Mutating a nanobody against Plancto ver chp

A phenylalanine set between an isoleucine and a glycine marks the loop at the heart of this site on Plancto ver chp, a verruc plancto-restricted protein from Akkermansiaceae. The binder was a 116-residue nanobody. All structures and binding outcomes described here were computed, not measured.

Target sequence: MEFANCFEDGVELACRKDPRFKADAYDFLRKAMDVATERYACSRSNKHLSAEELYIGCCAHALEEYGPLAKLVLQSWGVRSSEDVGCLVYNLIEVGIFGKQKGDSQDEFAGLPSMEKILDEPYCPEEQDGCRAQG

Starting nanobody: EVQLVESGGGLVQAGGSLRLFCAASGFTVSTADIAWLRQAPGKRREWVALIYTDGDTDYADSVKDRFTISRDNAKNTVSLQMNSLKPEDTAIYFCARFLGWEFVLWGQGTQVTVSS

In silico complex, binder last:
């Protein structure tokens, strides 16, 4: 079993083992995780994000970085769903640069809110400026 | 220089006990989540125990109630007390700094061998 000594080597190994995802997806995941930790876990001792916190954080970060293009950018890297985010995380665990805590499983990334629904701006409050929602 | 150094490994008979130490330098151990992991020959490296900055702990099911992780802030060390050792506990044991989901610093490892 080949383990990586640094993040960049780990991403290279992960991309070789799972060609569905580009290296950019893993770089994005790491940055999104840092931001999500600051947003959701900054006041608590355990900085380990739940699967849902990490996933929602990835979606929020993508919206902040890419706005209306967020879905297309993530898709260009192979990321279409919460399960795909889980694959990125567990691919990094397999190469030894991420680790899981007690109770973590890849199945926790299944059944989370749709990536399309999270990225869908029409569900913002209808009273916001520029919203054309009728009904 | 930021590093972690393991010590305390050795040969022990099944049912026995051993205490491992992880000495941190270049950072204060109480500011970091520290984990023990192990790798048996031909096996994947697996998580064993974790101590958080606030002192809470977690353990893998395979070692729960037999192993205890603790921190000594005065000596800047983390230790792993291993009781009721089994041959399947034979492995190289590593300590690592864990930040969120990522291992960001590793020690060189110390060998533990449990004979029947």

Numbering runs sequentially along each chain rather than by an antibody scheme. In the starting model, the nanobody's CDR3 lay along target I97, F98 and G99, with binder W101 reaching toward the neighbouring helices, while CDR2 faced target S45, N46 and Q101. Every mutation was made in the binder, and each trial was compared with the baseline, the best design up to that point.

1. Y52→S + D54→R + W101→T + F103→L decreased predicted affinity. In CDR2, Y52 and D54 had hydrogen-bonded to target Q101 and S45, respectively. In CDR3, W101 had nestled among target M33, H48, L54, V89, I93 and F98, and F103 had rested on target F98 and G99. The variant could not be placed reliably. Threonine is too small to fill a tryptophan's largely hydrophobic pocket, a likely cause, though the mutations were not separated.

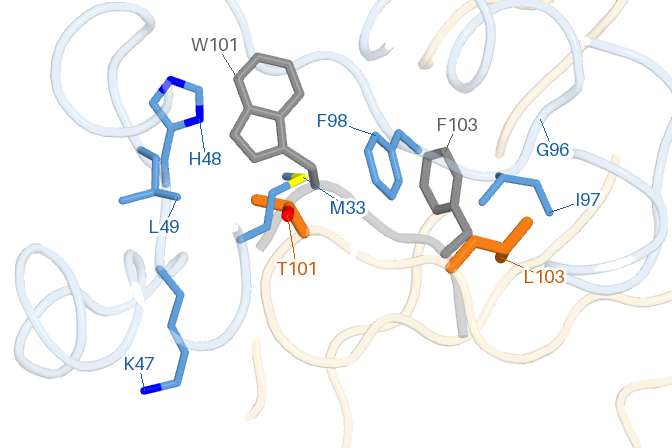
W101→T and F103→L near target M33, H48 and F98, with old side chains in gray, new ones in orange and target residues in blue. Dashes in these pictures mark polar contacts in a single prediction; the description keeps to bonds found in a majority of the models.

2. With Y52→F + D54→Y + F98→W + E102→D, computed binding went down. Binder F98, in CDR3, had lain against target H48, G99 and Q101, and E102 had formed a salt bridge with target R30. No dependable model of the new complex emerged. Aspartate keeps the charge but has less reach, tryptophan needs more room, and phenylalanine lacks tyrosine's hydroxyl, so several explanations were possible.

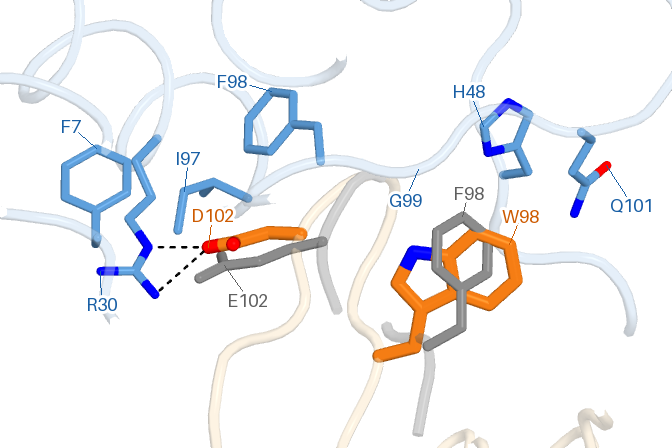
E102→D and F98→W with target R30, H48, F98 and Q101.

3. L50→A was inferior by the score. This CDR2 leucine had touched only target Q101, yet trimming it left the binding orientation uncertain. So modest a contact hardly explains the result; the leucine may also have supported the binder's own neighbouring side chains.

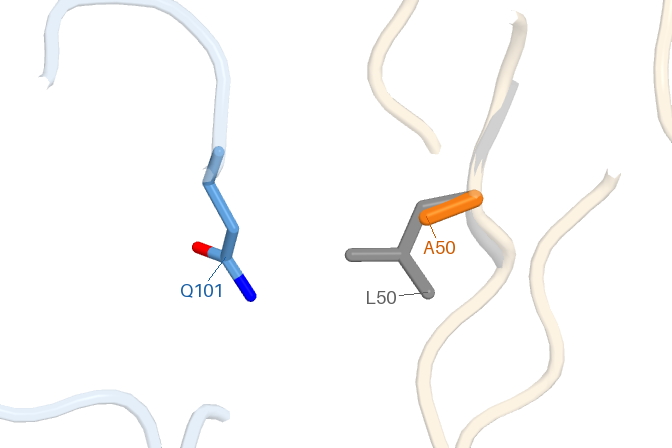
L50→A beside target Q101, with the variant laid onto the earlier design's pose.

4. Y52→L + Y59→W + F98→L + W101→S lowered predicted affinity. Y59, in CDR2, had only grazed target K102, whereas the other three aromatic residues had all made firm contacts. The variant found no convincing position on the target. As in trial 1, a small polar residue replaced W101, and an emptied pocket was again a plausible contributor.

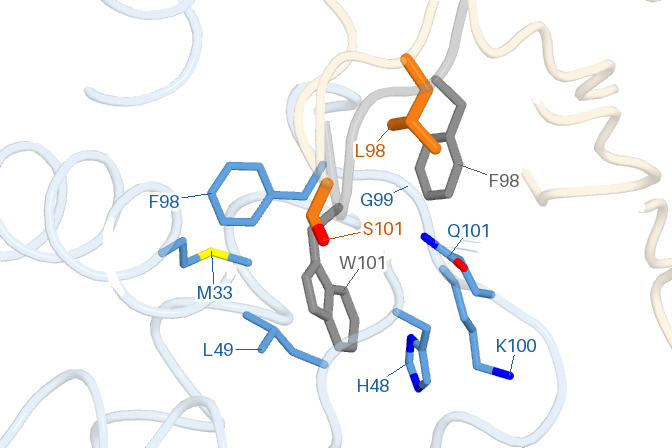
W101→S and F98→L among target M33, H48, F98 and Q101.

5. Computed binding fell with D33→L + Y59→W + E102→F. D33, in CDR1, had just brushed target S45, and Y59 was similarly peripheral. The new contacts could not be determined, but phenylalanine cannot form E102's salt bridge with target R30. Leaving that arginine without its acidic partner may have been costly.

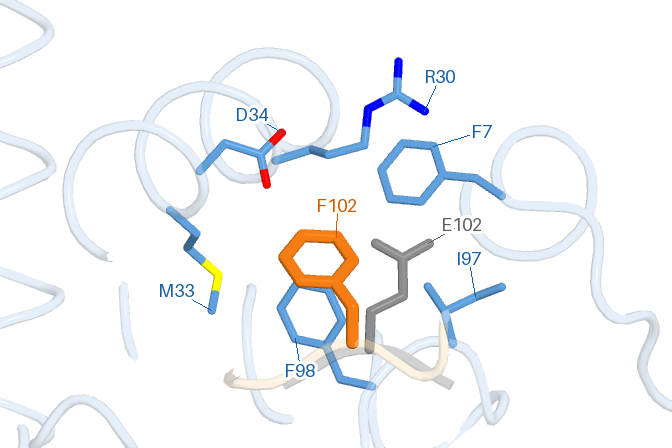
E102→F near target R30, D34 and F98.

6. D54→N left predicted affinity essentially unchanged, and the baseline was retained. The aspartate had hydrogen-bonded to target S45, while the neutral asparagine made no lasting contact. Elsewhere, binder L99 came to rest on target K47. The bond to the serine appeared dispensable, as exposed hydrogen bonds often are when water can take their place.

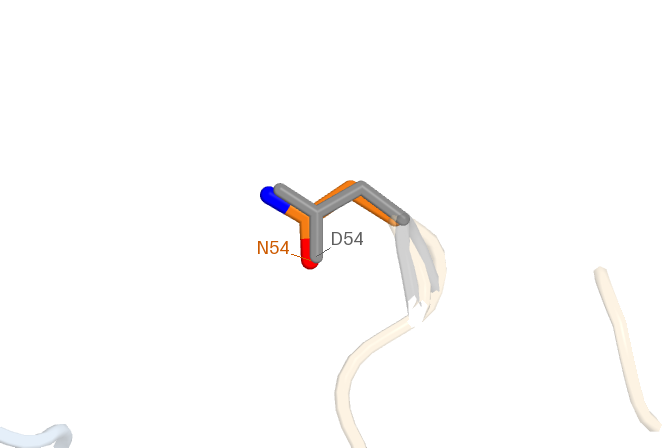
D54→N, with the old binder laid onto the new pose and no target residue close enough to be drawn.

7. L50→V + F98→Y + G100→F proved inferior by the score. G100, in CDR3, had hydrogen-bonded through its backbone to target H48. The variant's placement was too doubtful to read contacts from. A rigid ring may have fitted poorly at position 100, but L50 was shortened too, and shortening it had been unfavorable by itself in trial 3.

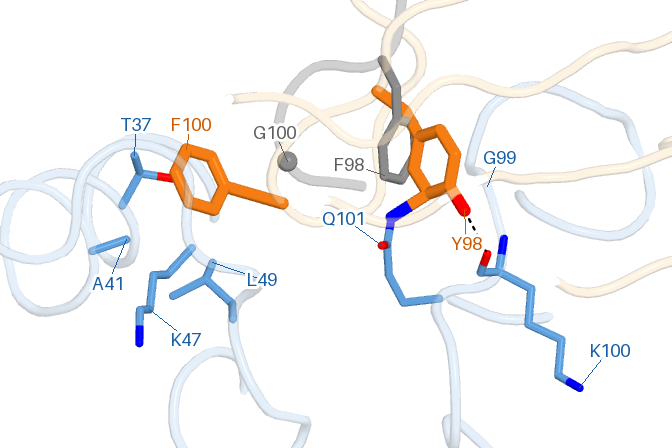
G100→F and F98→Y near target T37, K47, L49 and Q101.

8. For T53→G + Y59→F + F98→S + G100→S, predicted affinity decreased. The two CDR2 residues had made only glancing contact, T53 with target S45 and Y59 with target K102. The model did not settle on a binding mode. Serine at position 98 gave up the ring that had covered target H48, G99 and Q101, and was perhaps too short to offer anything in exchange.

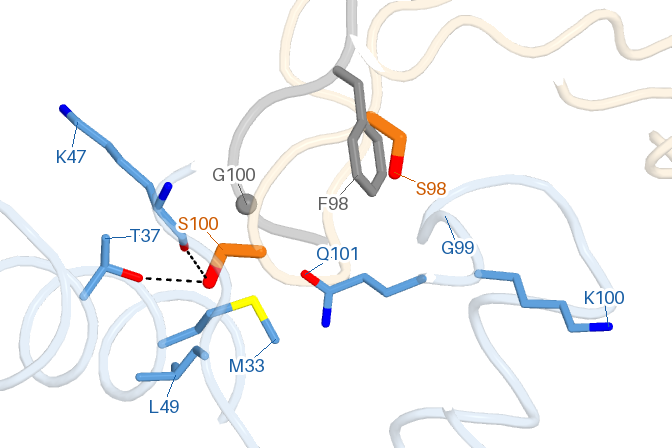
G100→S and F98→S near target T37, K47, G99 and Q101.

9. D33→W + D58→N + G100→W + F103→W sent computed binding down. D33 and the CDR2 residue D58 had been marginal to the interface, but the backbones of G100 and F103 had bonded to target H48 and I97. No trustworthy complex was obtained. Two added tryptophans in this closely fitted stretch of CDR3 may have crowded it.

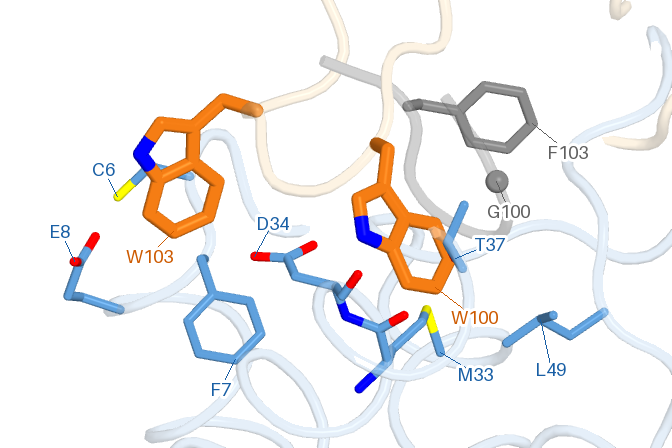
F103→W and G100→W near target F7, M33 and T37, with the variant laid onto the earlier design's pose.

10. F98→K increased predicted affinity greatly and became the baseline. Where the phenylalanine had only packed, the lysine hydrogen-bonded to target H48 and the backbone of target G99, while still lying against that glycine. A long, flexible chain ending in a hydrogen-bond donor apparently suited this polar spot better than a ring. The wider interface also adjusted: binder Y52 bonded to the backbone of target K102, L99 met target K47 and F103 met target I97. Binder R44, W47 and L50 lost their contacts with target M1, K102 and Q101, respectively.

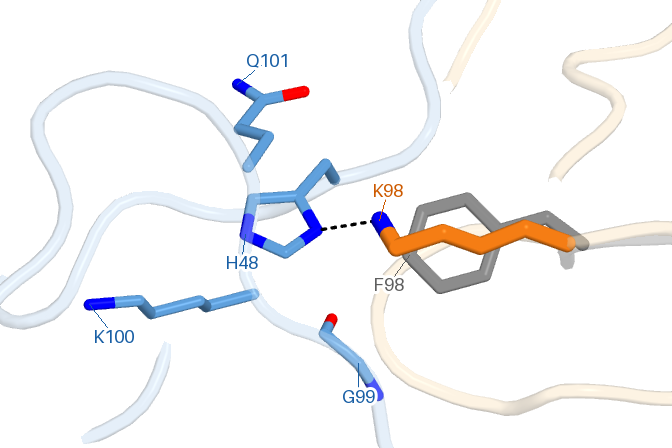
F98→K with target H48, G99, K100 and Q101.

11. Y59→W + G100→Q + F103→Y was superior by the score, and all three mutations were carried forward. In place of glycine's backbone bond to target H48, the glutamine packed against target M33, H48 and L49 and hydrogen-bonded to T37 and the backbones of K47 and L49. Y103 kept the phenylalanine's contacts, and position 59 had no consistent contact before or after. Binder Y52 lost its bond to target K102, and L99 left target K47. The glutamine, whose amide can both donate and accept hydrogen bonds, was the likeliest source of the gain, although it was not tested alone.

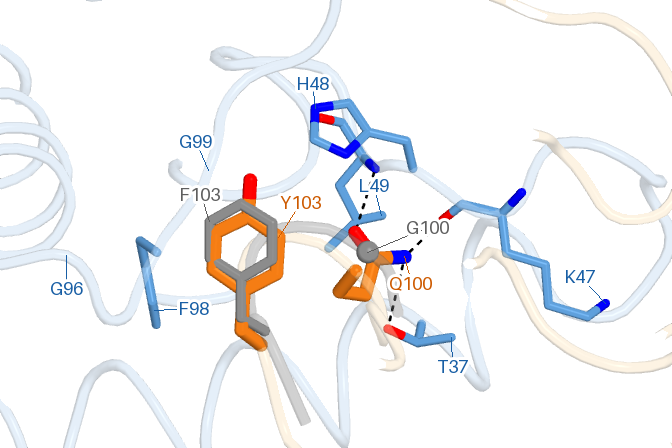
G100→Q and F103→Y with target T37, K47, H48, L49 and F98.

12. Predicted affinity dropped sharply with Y52→R + D54→S + D58→Q + Y103→A. In the baseline, Y52 lay on target Q101, D58 on target K102 and Y103 across target I97, F98 and G99. The variant had no credible docked arrangement. Alanine removed the ring covering that loop, and the CDR2 mutations added net positive charge near a target lysine; either could have hurt.

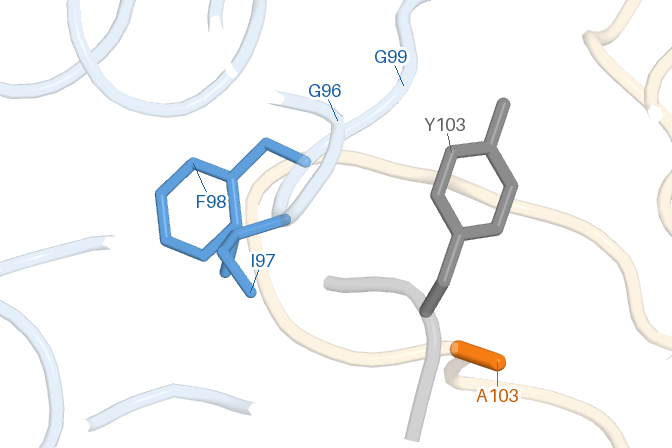
Y103→A beside target G96, I97, F98 and G99.

13. Y52→T + D54→S + Q100→P + E102→H was far inferior by the score. How this variant would sit on the target was unclear. Proline cannot reproduce the glutamine's hydrogen bonds and restricts the backbone, while histidine lacks the negative charge that had paired with target R30. These CDR3 losses probably outweighed the light CDR2 contacts with target Q101 and S45.

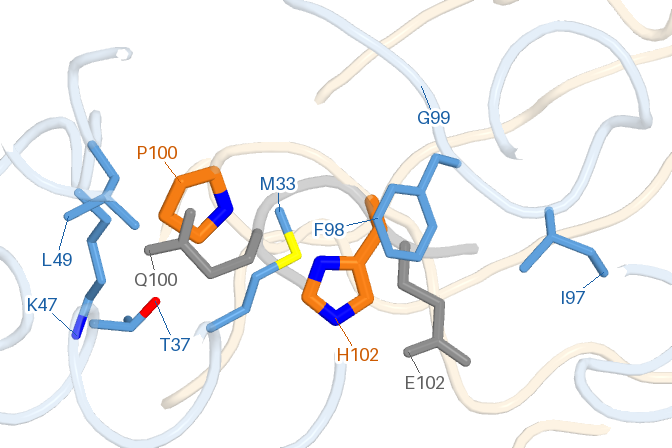
Q100→P and E102→H near target M33, T37, K47 and F98.

14. With D54→S alone, computed binding held about level, and the baseline stayed. Both aspartate and serine merely skimmed target S45. This agreed with trial 6 and suggested that the same mutation had not driven the declines in trials 12 and 13.

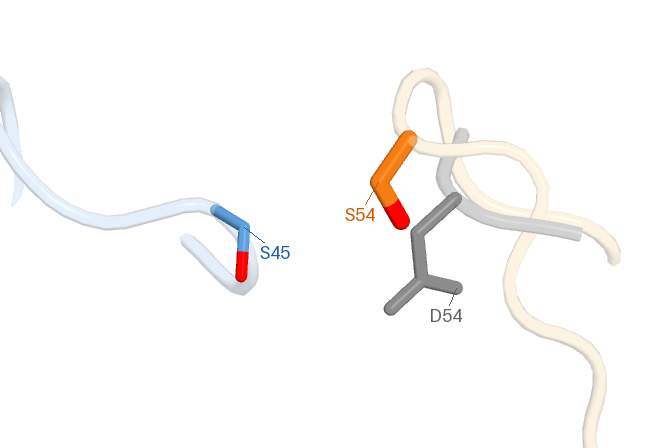
D54→S beside target S45.

15. Y52→S + D54→S + L99→R + V104→I raised predicted affinity and became the baseline. Neither serine kept a regular contact, so Y52's packing on target Q101 was lost. In CDR3, where L99 had been free of the target, R99 lightly touched target M33 and D34, and position 104 remained out of contact. Binder W47 regained target K102. Attraction between the arginine and D34 may have helped, but these contacts do not clearly explain the gain.

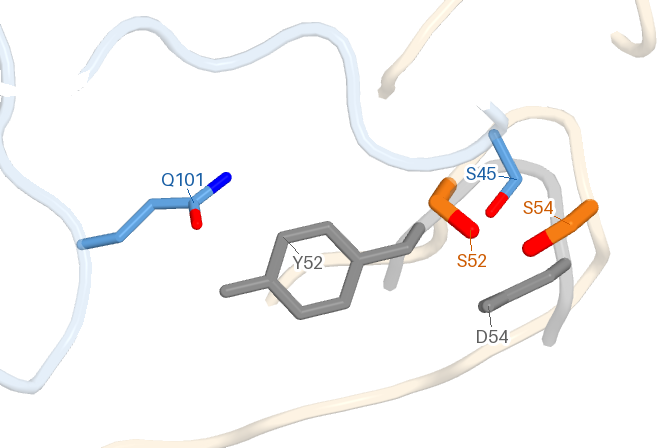
Y52→S and D54→S with target S45 and Q101.

The design from trial 15 was the best overall, with a confidently modelled interface and far higher predicted affinity than the start. It carried Y52→S + D54→S + Y59→W + F98→K + L99→R + G100→Q + F103→Y + V104→I.

Final nanobody: EVQLVESGGGLVQAGGSLRLFCAASGFTVSTADIAWLRQAPGKRREWVALISTSGDTDWADSVKDRFTISRDNAKNTVSLQMNSLKPEDTAIYFCARKRQWEYILWGQGTQVTVSS

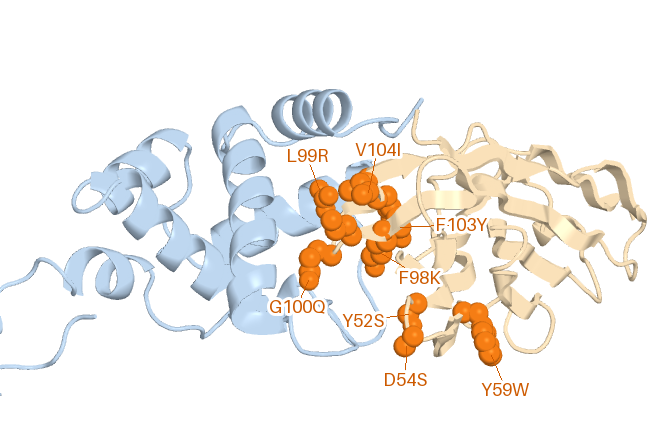
The final complex, with the target in pale blue, the binder in pale orange and side chains that differ from the start as orange spheres.

The predictions favor a CDR3 that combines a hydrophobic anchor with long polar side chains. Binder position 101 appears to need tryptophan for the pocket lined by target M33, L54, V89, I93 and F98. Lysine at 98, bonding to the backbone of target G99, has the strongest support because it was tested alone. The models also favor glutamine at 100 for target T37 and the K47 and L49 backbones, glutamate at 102 for target R30, and phenylalanine or tyrosine at 103 over target I97 to G99.

Around that core, the final model paired binder D58 and D61 with target K102 and binder R44 with target E94, while binder Q39 and R45 packed on target F3. Position 54 tolerated small polar residues, and the tyrosine at 52 was not essential. The predictions argue against shortening L50. Less certainly, since these mutations came only in groups, they argue against shrinking W101, replacing E102, removing the ring at 103, or putting an aromatic residue or proline at 100.